The starting design is a 63-residue minibinder that lays two helices against a bacterial CbrC family protein, at a site made mostly of loops.

Target sequence: MWIYLKYNPNALFLGVIIKEKTSCPVCKKEREYMYEGPFYAEDNVEGICPWCILDGSATKKYDGEFQDVDSCEEVDKQEYIDELIHRTPGYVGWQQEYWLSHCGDFCAIVQYVGWEEIKHFENELAEDIKKICTEYGLTKQGFQNGLKNEGNLQGYLFECIYCGKHRLLVDSN

Starting binder sequence: MAKFTPEELREALRELQRELLEEIVALKGRGAVVTNKERAELQKKYAAAFYVLRKALREAEAQ

Predicted structure:
Amino acid sequence: MWIYLKYNPNALFLGVIIKEKTSCPVCKKEREYMYEGPFYAEDNVEGICPWCILDGSATKKYDGEFQDVDSCEEVDKQEYIDELIHRTPGYVGWQQEYWLSHCGDFCAIVQYVGWEEIKHFENELAEDIKKICTEYGLTKQGFQNGLKNEGNLQGYLFECIYCGKHRLLVDSN
Amino acid sequence: MAKFTPEELREALRELQRELLEEIVALKGRGAVVTNKERAELQKKYAAAFYVLRKALREAEAQ
């Protein structure tokens, strides 16, 4: 069974959830899927299943979090923040993972990207690219040449869950 | 025991991030490609330390 993860619908494609039989340390059931991303708690925890992420039992059991509350854009409702922090599997960044928003709610992370993966979205991403180039002191050509999946300047493509607008976040090592 | 200031805790977080990145360099060499899976493995290794420091920072900022 695959569950609906509102802000990370592609978690299997991103590789933060994998198909591997394991005993979930939270529900104690043998599951066919496990979480392979960061989980922020005082204990090191392995083998959390996606069901215990979505229902909030993993973060409750270990007093932990999947996202940092200070590392996200503003949204309209506190319940969106609760879902992101406690019931959404993370993604993998060079720096602290950050979450973009649009239309008053968080976007879904959909893909790790370089320029080749996003070049046909260039017009839609123009505002984000401009801000990134200003922040990193890059020319447009320097950004296009430097942005590479699994490279030093890594991109993360987000999609608004309401209107489908794409947003772009980057970080570097 | 002395309390840590928010600024000291922010510096500790920066140092922890630097240590993570230095481990990547030590394993792969300067300029090497690091897969998203390899980054995930290292972030999982460091996740507890990041959490403890971030929790301490939140508490210090609330004082």
């Amino acid at each position: 069974m695959w569950i609906y993860l509102k802000y990370n619908p592609n978690a299997l494609f991103l590789g933060v959830i994998i198909k591997e039989k394991t005993s979930c340390p939270v529900c104690k059931k043998e599951r066919e899927y496990m979480y392979e991303g960061p989980f922020y708690a005082e204990d090191n925890v392995e083998g959390i299943c996606p069901w215990c992420i979505l229902d909030g039992s993993a973060t409750k059991k270990y007093d932990g979090e999947f996202q940092d509350v200070d590392s996200c854009e503003e949204v309209d409702k506190q319940e969106y923040i609760d879902e992101l922090i406690h019931r959404t599997p993370g993604y993998v960044g060079w720096q602290q993972e950050y979450w973009l928003s649009h239309c008053g709610d968080f976007c879904a992370i959909v893909q790790y990207v370089g320029w080749e993966e996003i070049k046909h979205f260039e017009n839609e991403l123009a505002e984000d690219i401009k801000k990134i180039c200003t922040e990193y002191g890059l020319t447009k050509q320097g950004f296009q040449n430097g942005l590479k999946n699994e490279g030093n300047l890594q991109g993360y493509l987000f999609e608004c869950i309401y209107c489908g607008k794409h947003r772009l976040l980057v970080d570097s090592n | 025991m002395a309390k840590f200031t928010p600024e000291e805790l922010r510096e500790a977080l920066r140092e922890l991030q630097r240590e993570l990145l230095e481990e990547i360099v030590a394993l792969k060499g300067r300029g090497a490609v690091v897969t998203n899976k390899e980054r995930a493995e290292l972030q999982k290794k460091y996740a507890a330390a990041f959490y403890v420091l971030r929790k301490a920072l939140r508490e210090a900022e609330a004082q």

Binder residues Q17, L21 and I24 on helix 1, V34 in the connecting loop and R39 on helix 2 gather around the target's W94. Farther along helix 2, A47, F50, Y51 and R54 meet the target's Y40, while binder K44 and R58 form salt bridges with acidic target side chains. All structures and binding effects here are computed rather than measured, and may be mistaken. Each step alters the reference, the best design so far, which at first is the starting design.

## Step 1

Weaker or stronger: the binder with Q17->N/I24->W?

Prediction: Much weaker. The shorter N17 hydrogen-bonds to target Q95 instead of the W94 backbone. Where I24 rests against target W94, W24 finds no steady contact, perhaps because its ring is too bulky. Either substitution could be responsible.

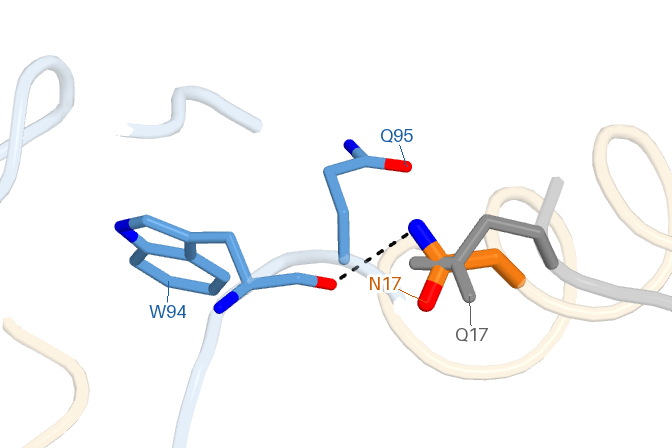
Q17->N beside target W94 and Q95, with the old side chain gray, the new one orange and target residues blue. Each close-up shows one of several predicted models, with close polar atoms joined by dashes; the text counts only contacts that most of the models share.

## Step 2

Is there any binding penalty from N36->D/R54->K?

Prediction: Yes, a large one. In the reference, N36 hydrogen-bonds to target N149 and E150, while R54 lies against target Y40 and D68 and bonds to Q96. The variant cannot be placed reliably. Aspartate may repel target E150, and lysine lacks arginine's broad, flat tip, but the two effects cannot be separated.

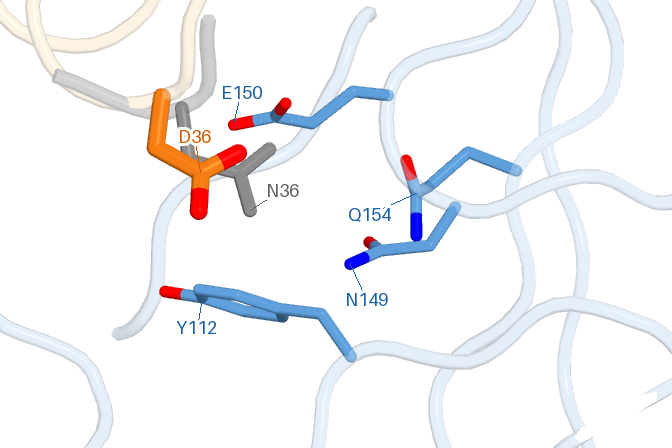
N36->D with target Y112, N149, E150 and Q154.

## Step 3

Relative to the reference, would T35->E be expected to raise or lower binding?

Prediction: Lower it sharply, most likely. T35 in the binder's loop rests on target E150, which E35 only grazes. Binder V33 gains contact with E150, but N36 stops packing there. Repulsion between the two glutamates is a plausible cause.

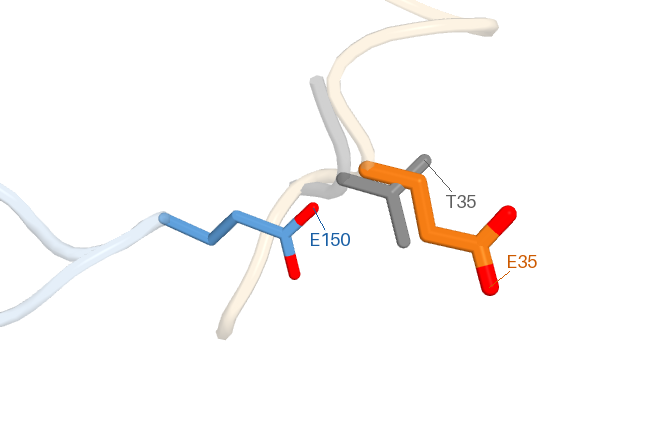
T35->E next to target E150.

## Step 4

How does the R54->Y variant fare compared with the reference?

Prediction: It fares far worse, with no dependable binding position. Tyrosine might lie against target Y40, but it has no positive charge to offer target D68 and may not reproduce arginine's hydrogen bond to target Q96.

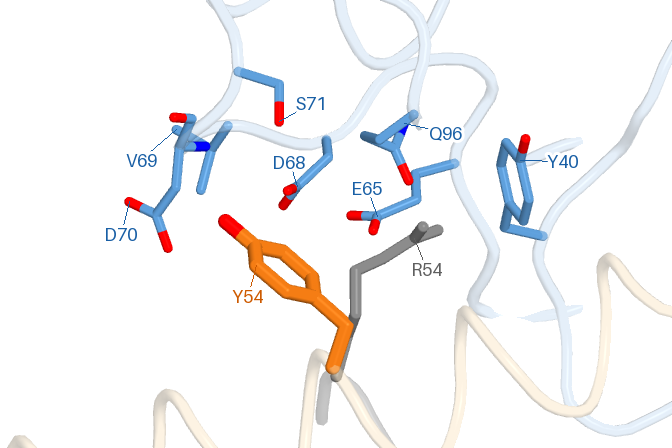
R54->Y laid onto the reference pose, with target Y40, D68 and Q96 among the residues drawn.

## Step 5

Is Q17->F/R39->Y worth making?

Prediction: Probably not; binding is expected to fall steeply. Phenylalanine cannot make Q17's hydrogen bond to the target's W94 backbone. A rigid tyrosine may fit poorly where R39 runs past target W94 to bond with Q154 and Y156. The modelled complex is too uncertain to check this.

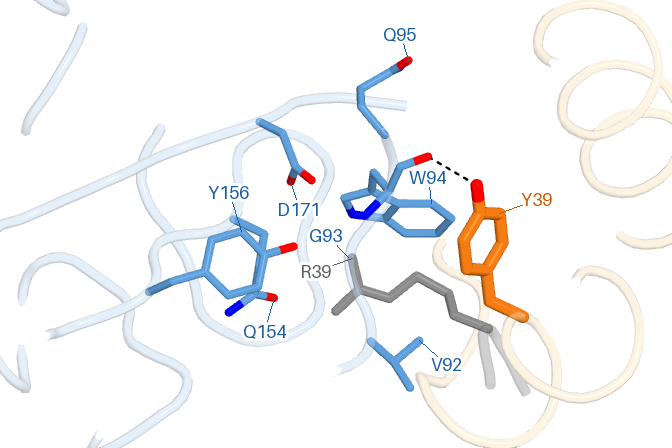
R39->Y near target W94, Q154 and Y156.

## Step 6

Is the binder weaker or stronger with Q17->W?

Prediction: Neither. Tryptophan gives up the hydrogen bond to the target's W94 backbone but spreads across target W94, Q95 and Q96. The broader packing seems to offset the lost bond. The reference keeps Q17.

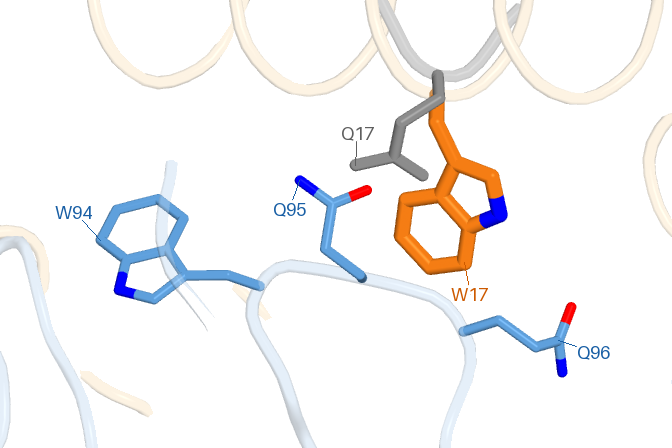
Q17->W with target W94, Q95 and Q96.

## Step 7

Does N36->W/Y51->R carry a binding penalty?

Prediction: Yes, a penalty. W36 still touches target Y112 and reaches G15, V16, E36 and V92, but loses the hydrogen bonds to target N149 and E150. R51 keeps most of tyrosine's contacts and adds salt bridges to target D63 and E65. Those gains apparently fail to cover the losses, though neither substitution is tested alone.

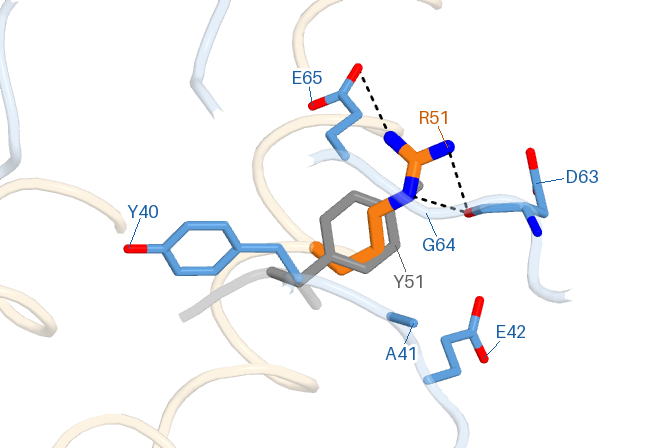
Y51->R near target Y40, A41, D63 and E65.

## Step 8

Would R39->F/K55->Y raise or lower binding relative to the reference?

Prediction: Most likely lower it a great deal, and no credible pose emerges. K55 only brushes target D63, whereas R39 makes hydrogen bonds that phenylalanine cannot. That casts suspicion on position 39 without isolating it.

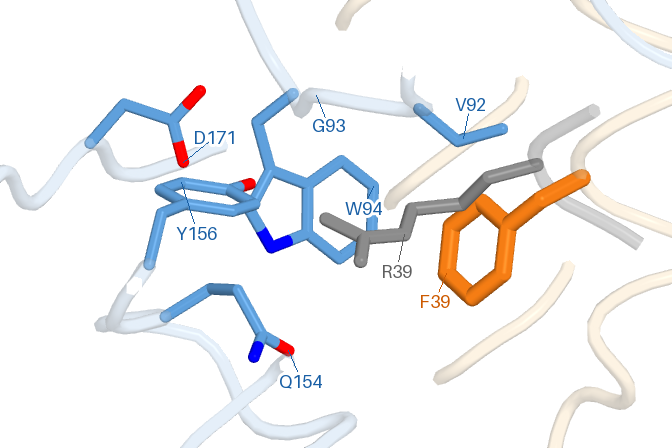
R39->F laid onto the reference pose, near target W94, Q154 and Y156.

## Step 9

How does R39->F/A47->I fare against the target?

Prediction: It fares far worse than the reference, and its placement is unresolved. Isoleucine may crowd target Y40, where the small A47 sits. F39 is shared with the previous step, which suggests, without proving, that a ring is a poor fit at this spot beside target W94.

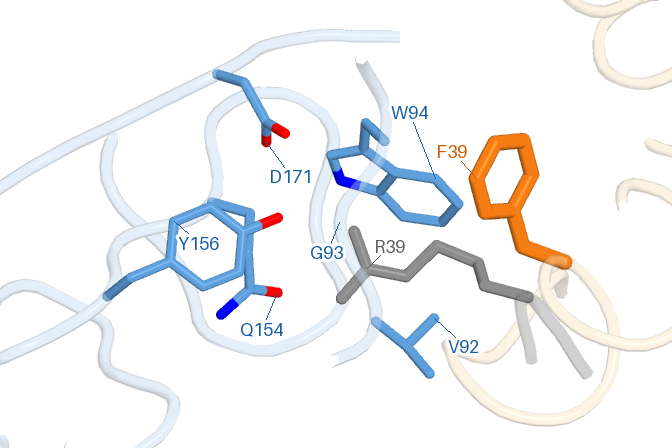
R39->F with target V92, W94, Q154 and Y156.

## Step 10

What about L21->F: is it worth it?

Prediction: Probably not; binding is expected to fall. L21 on helix 1 touches both W94 and N173 of the target, while F21 keeps only N173. Leucine's branched shape seems to fit against the tryptophan better than a flat ring does.

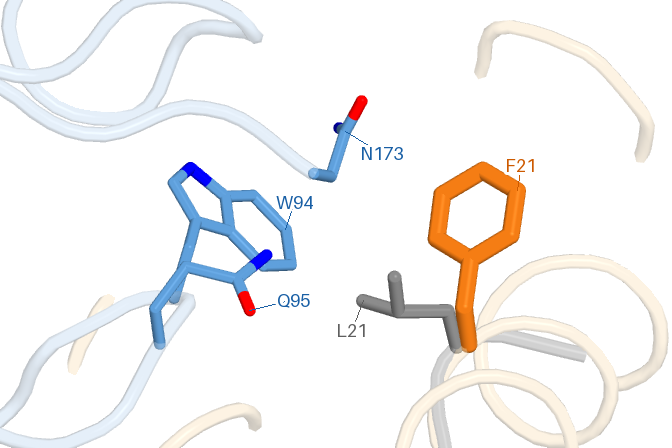
L21->F with target W94, Q95 and N173.

## Step 11

Weaker or stronger: the binder carrying N36->R?

Prediction: Weaker. Arginine keeps the hydrogen bond to target N149 and adds others to target Q154 and the V92 backbone. However, the backbone bond to target E150 disappears, and binder L21 and T35 lose their packing on target W94 and E150, respectively. The long side chain may gain its contacts by displacing its neighbours.

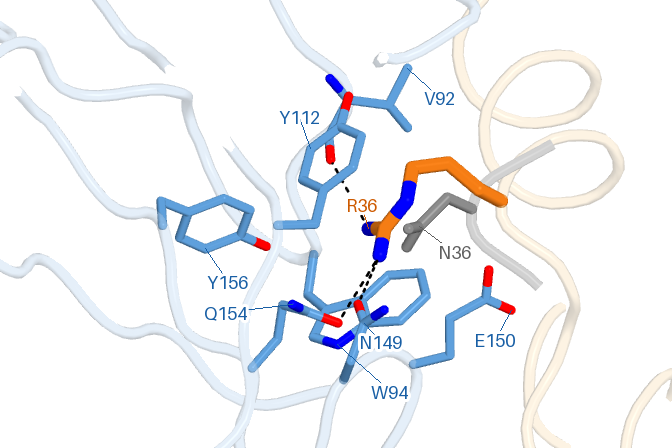
N36->R among target V92, Y112, N149, E150 and Q154.

## Step 12

Any binding penalty from I24->M/N36->H?

Prediction: None; it is a bonus, and this variant becomes the reference. M24 stays against target W94. H36 preserves asparagine's contacts with target Y112, N149 and E150 while adding packing and a hydrogen bond to Q154. Binder V25 also reaches target N173, and R39 bonds to the target's E150 backbone. Extending the interface without disrupting it may explain the gain, which belongs to the pair.

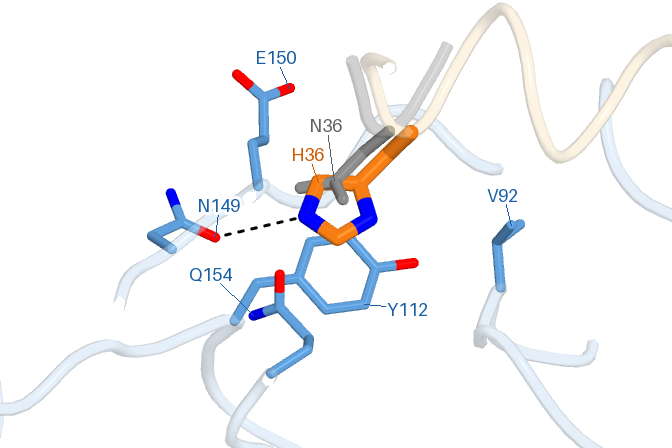
N36->H among target Y112, N149, E150 and Q154.

## Step 13

Relative to the new reference, would M24->I/R54->V raise or lower binding?

Prediction: Lower it greatly, most likely, leaving no trustworthy pose. Valine is short and nonpolar, so it probably cannot replace R54 against target Y40, D68 and Q96. Since the starting design docks with I24, V54 is the likelier culprit.

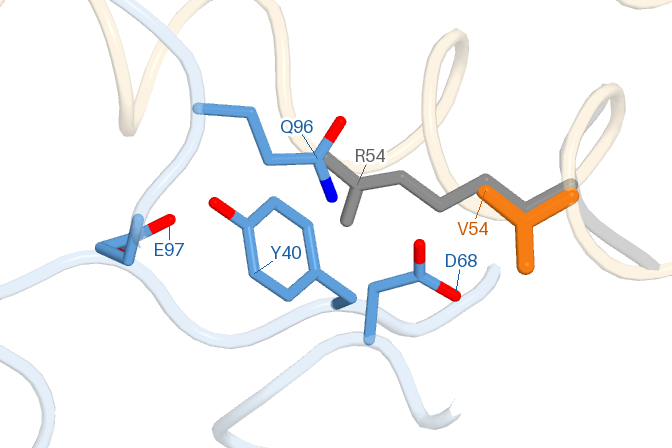
R54->V with target Y40, D68, Q96 and E97.

## Step 14

How does M24->I/Y51->L compare with the reference?

Prediction: It fares far worse. I24 still meets target W94, and L51 still meets target Y40, A41 and E65. Gone are tyrosine's contact with target E42 and its hydrogen bond to the D63 backbone, along with binder Q43's bond to target G93. These losses may matter, though reverting position 24 could contribute too.

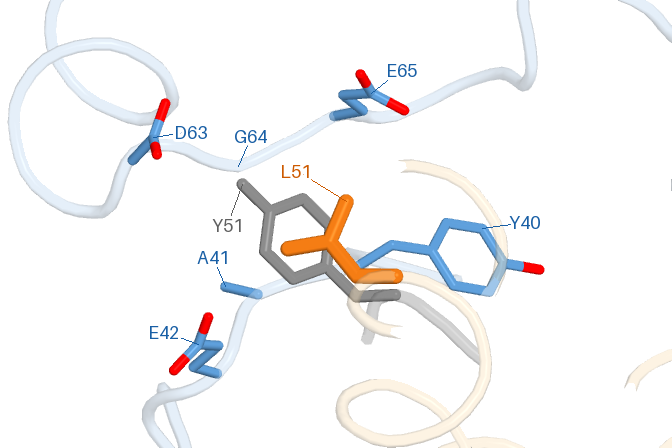
Y51->L near target Y40, E42, D63 and E65.

## Step 15

Would A47->S be worthwhile?

Prediction: Probably not; a large drop in binding is expected. Serine stays on target Y40 and adds a hydrogen bond to the target's F39 backbone, while binder H36 loses its bond to target Q154. The contacts do not readily explain so large a drop. Stripping water from the hydroxyl may cost more than the new bond returns.

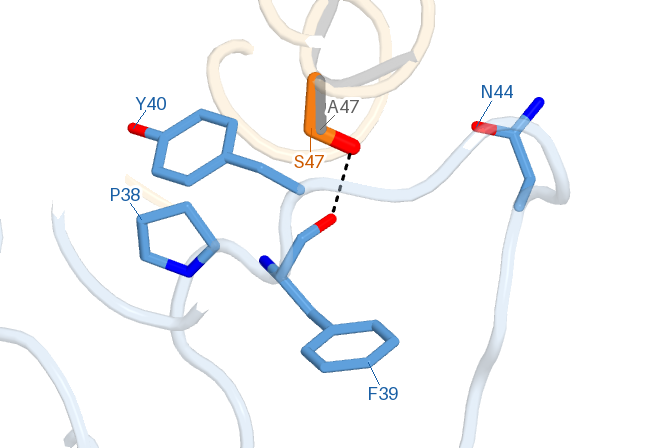
A47->S with target P38, F39, Y40 and N44.

## Step 16

Is binding weaker or stronger with Y51->K/R54->N?

Prediction: Much weaker. K51 retains target Y40, A41 and the D63 backbone bond but loses target E42 and E65. N54 leaves target Y40 and scarcely reaches D68 or Q96. Together they appear to loosen this end of helix 2.

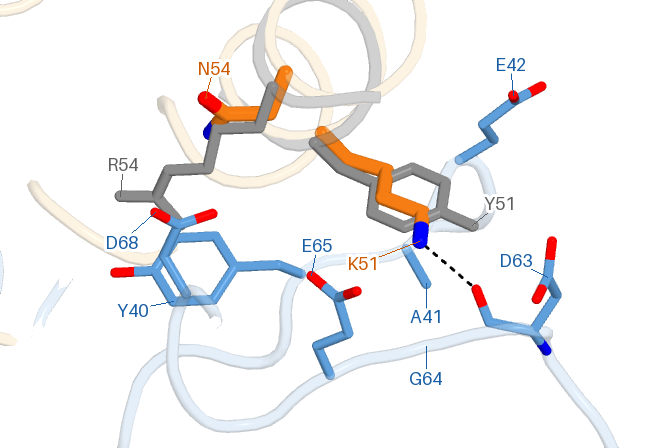
Y51->K/R54->N near target Y40, D63, E65 and D68.

## Step 17

Is there a binding penalty from R39->K?

Prediction: None; binding improves, and K39 is carried forward. In the reference, R39 lies on target W94 and bonds to the E150 backbone. Lysine gives up that bond but packs against both V92 and W94 of the target. Binder H36 and Q43 also settle onto V92, although A40 leaves it and H36 loses its bond to target Q154. A slimmer side chain with the same charge may allow a closer fit.

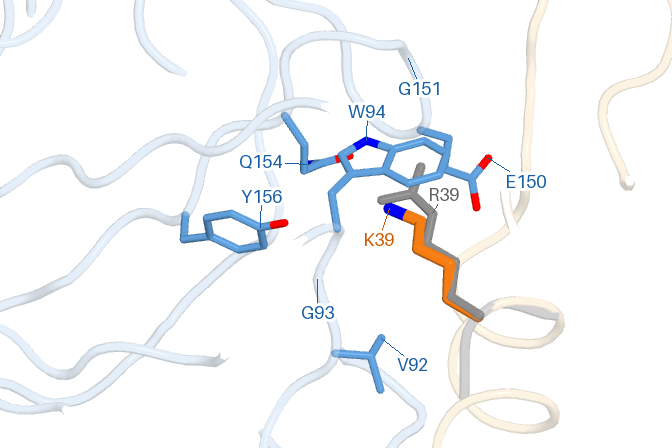
R39->K near target V92, W94, E150 and Q154.

## What does this target want from a binder?

The best design overall carries I24->M/N36->H/R39->K. It is predicted to bind far better than the starting design, and its interface is modelled with confidence.

Final binder sequence: MAKFTPEELREALRELQRELLEEMVALKGRGAVVTHKEKAELQKKYAAAFYVLRKALREAEAQ

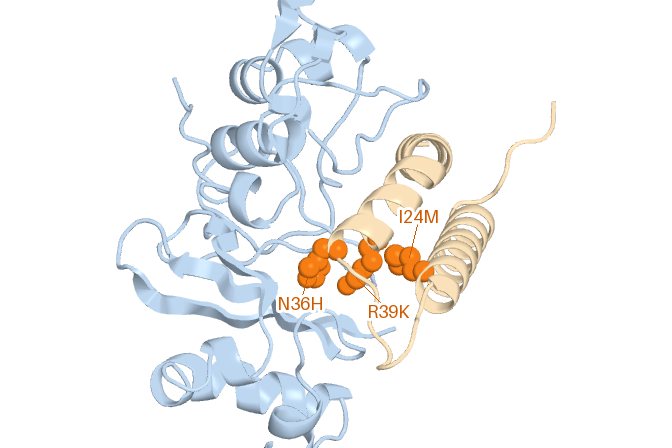
The whole final complex, with the target pale blue, the binder pale orange and the side chains that differ from the start as orange spheres.

Around target W94 and V92, the predictions favor non-aromatic packing from binder L21, M24, V34 and the flexible, positive K39. Variants with rings at 21, 24 or 39 all do worse, though only position 21 is tested alone. Position 17 accepts glutamine or tryptophan. At 36, they favor a modest-sized polar residue that keeps the bonds to target N149 and E150, with histidine doing best in partnership with M24.

Around target Y40, the predictions favor a small nonpolar A47, aromatic Y51 and long, positive R54. Binder F50 and Q43 add contacts but are never varied, and K44, K55 and R58 pair with the target's acidic loops. The predictions argue against acidic residues facing target E150, serine at 47, very large side chains at 36, and the replacements tried at 51 and 54. An extra hydrogen bond or salt bridge does not by itself mean better predicted binding, because the rest of the interface must still fit.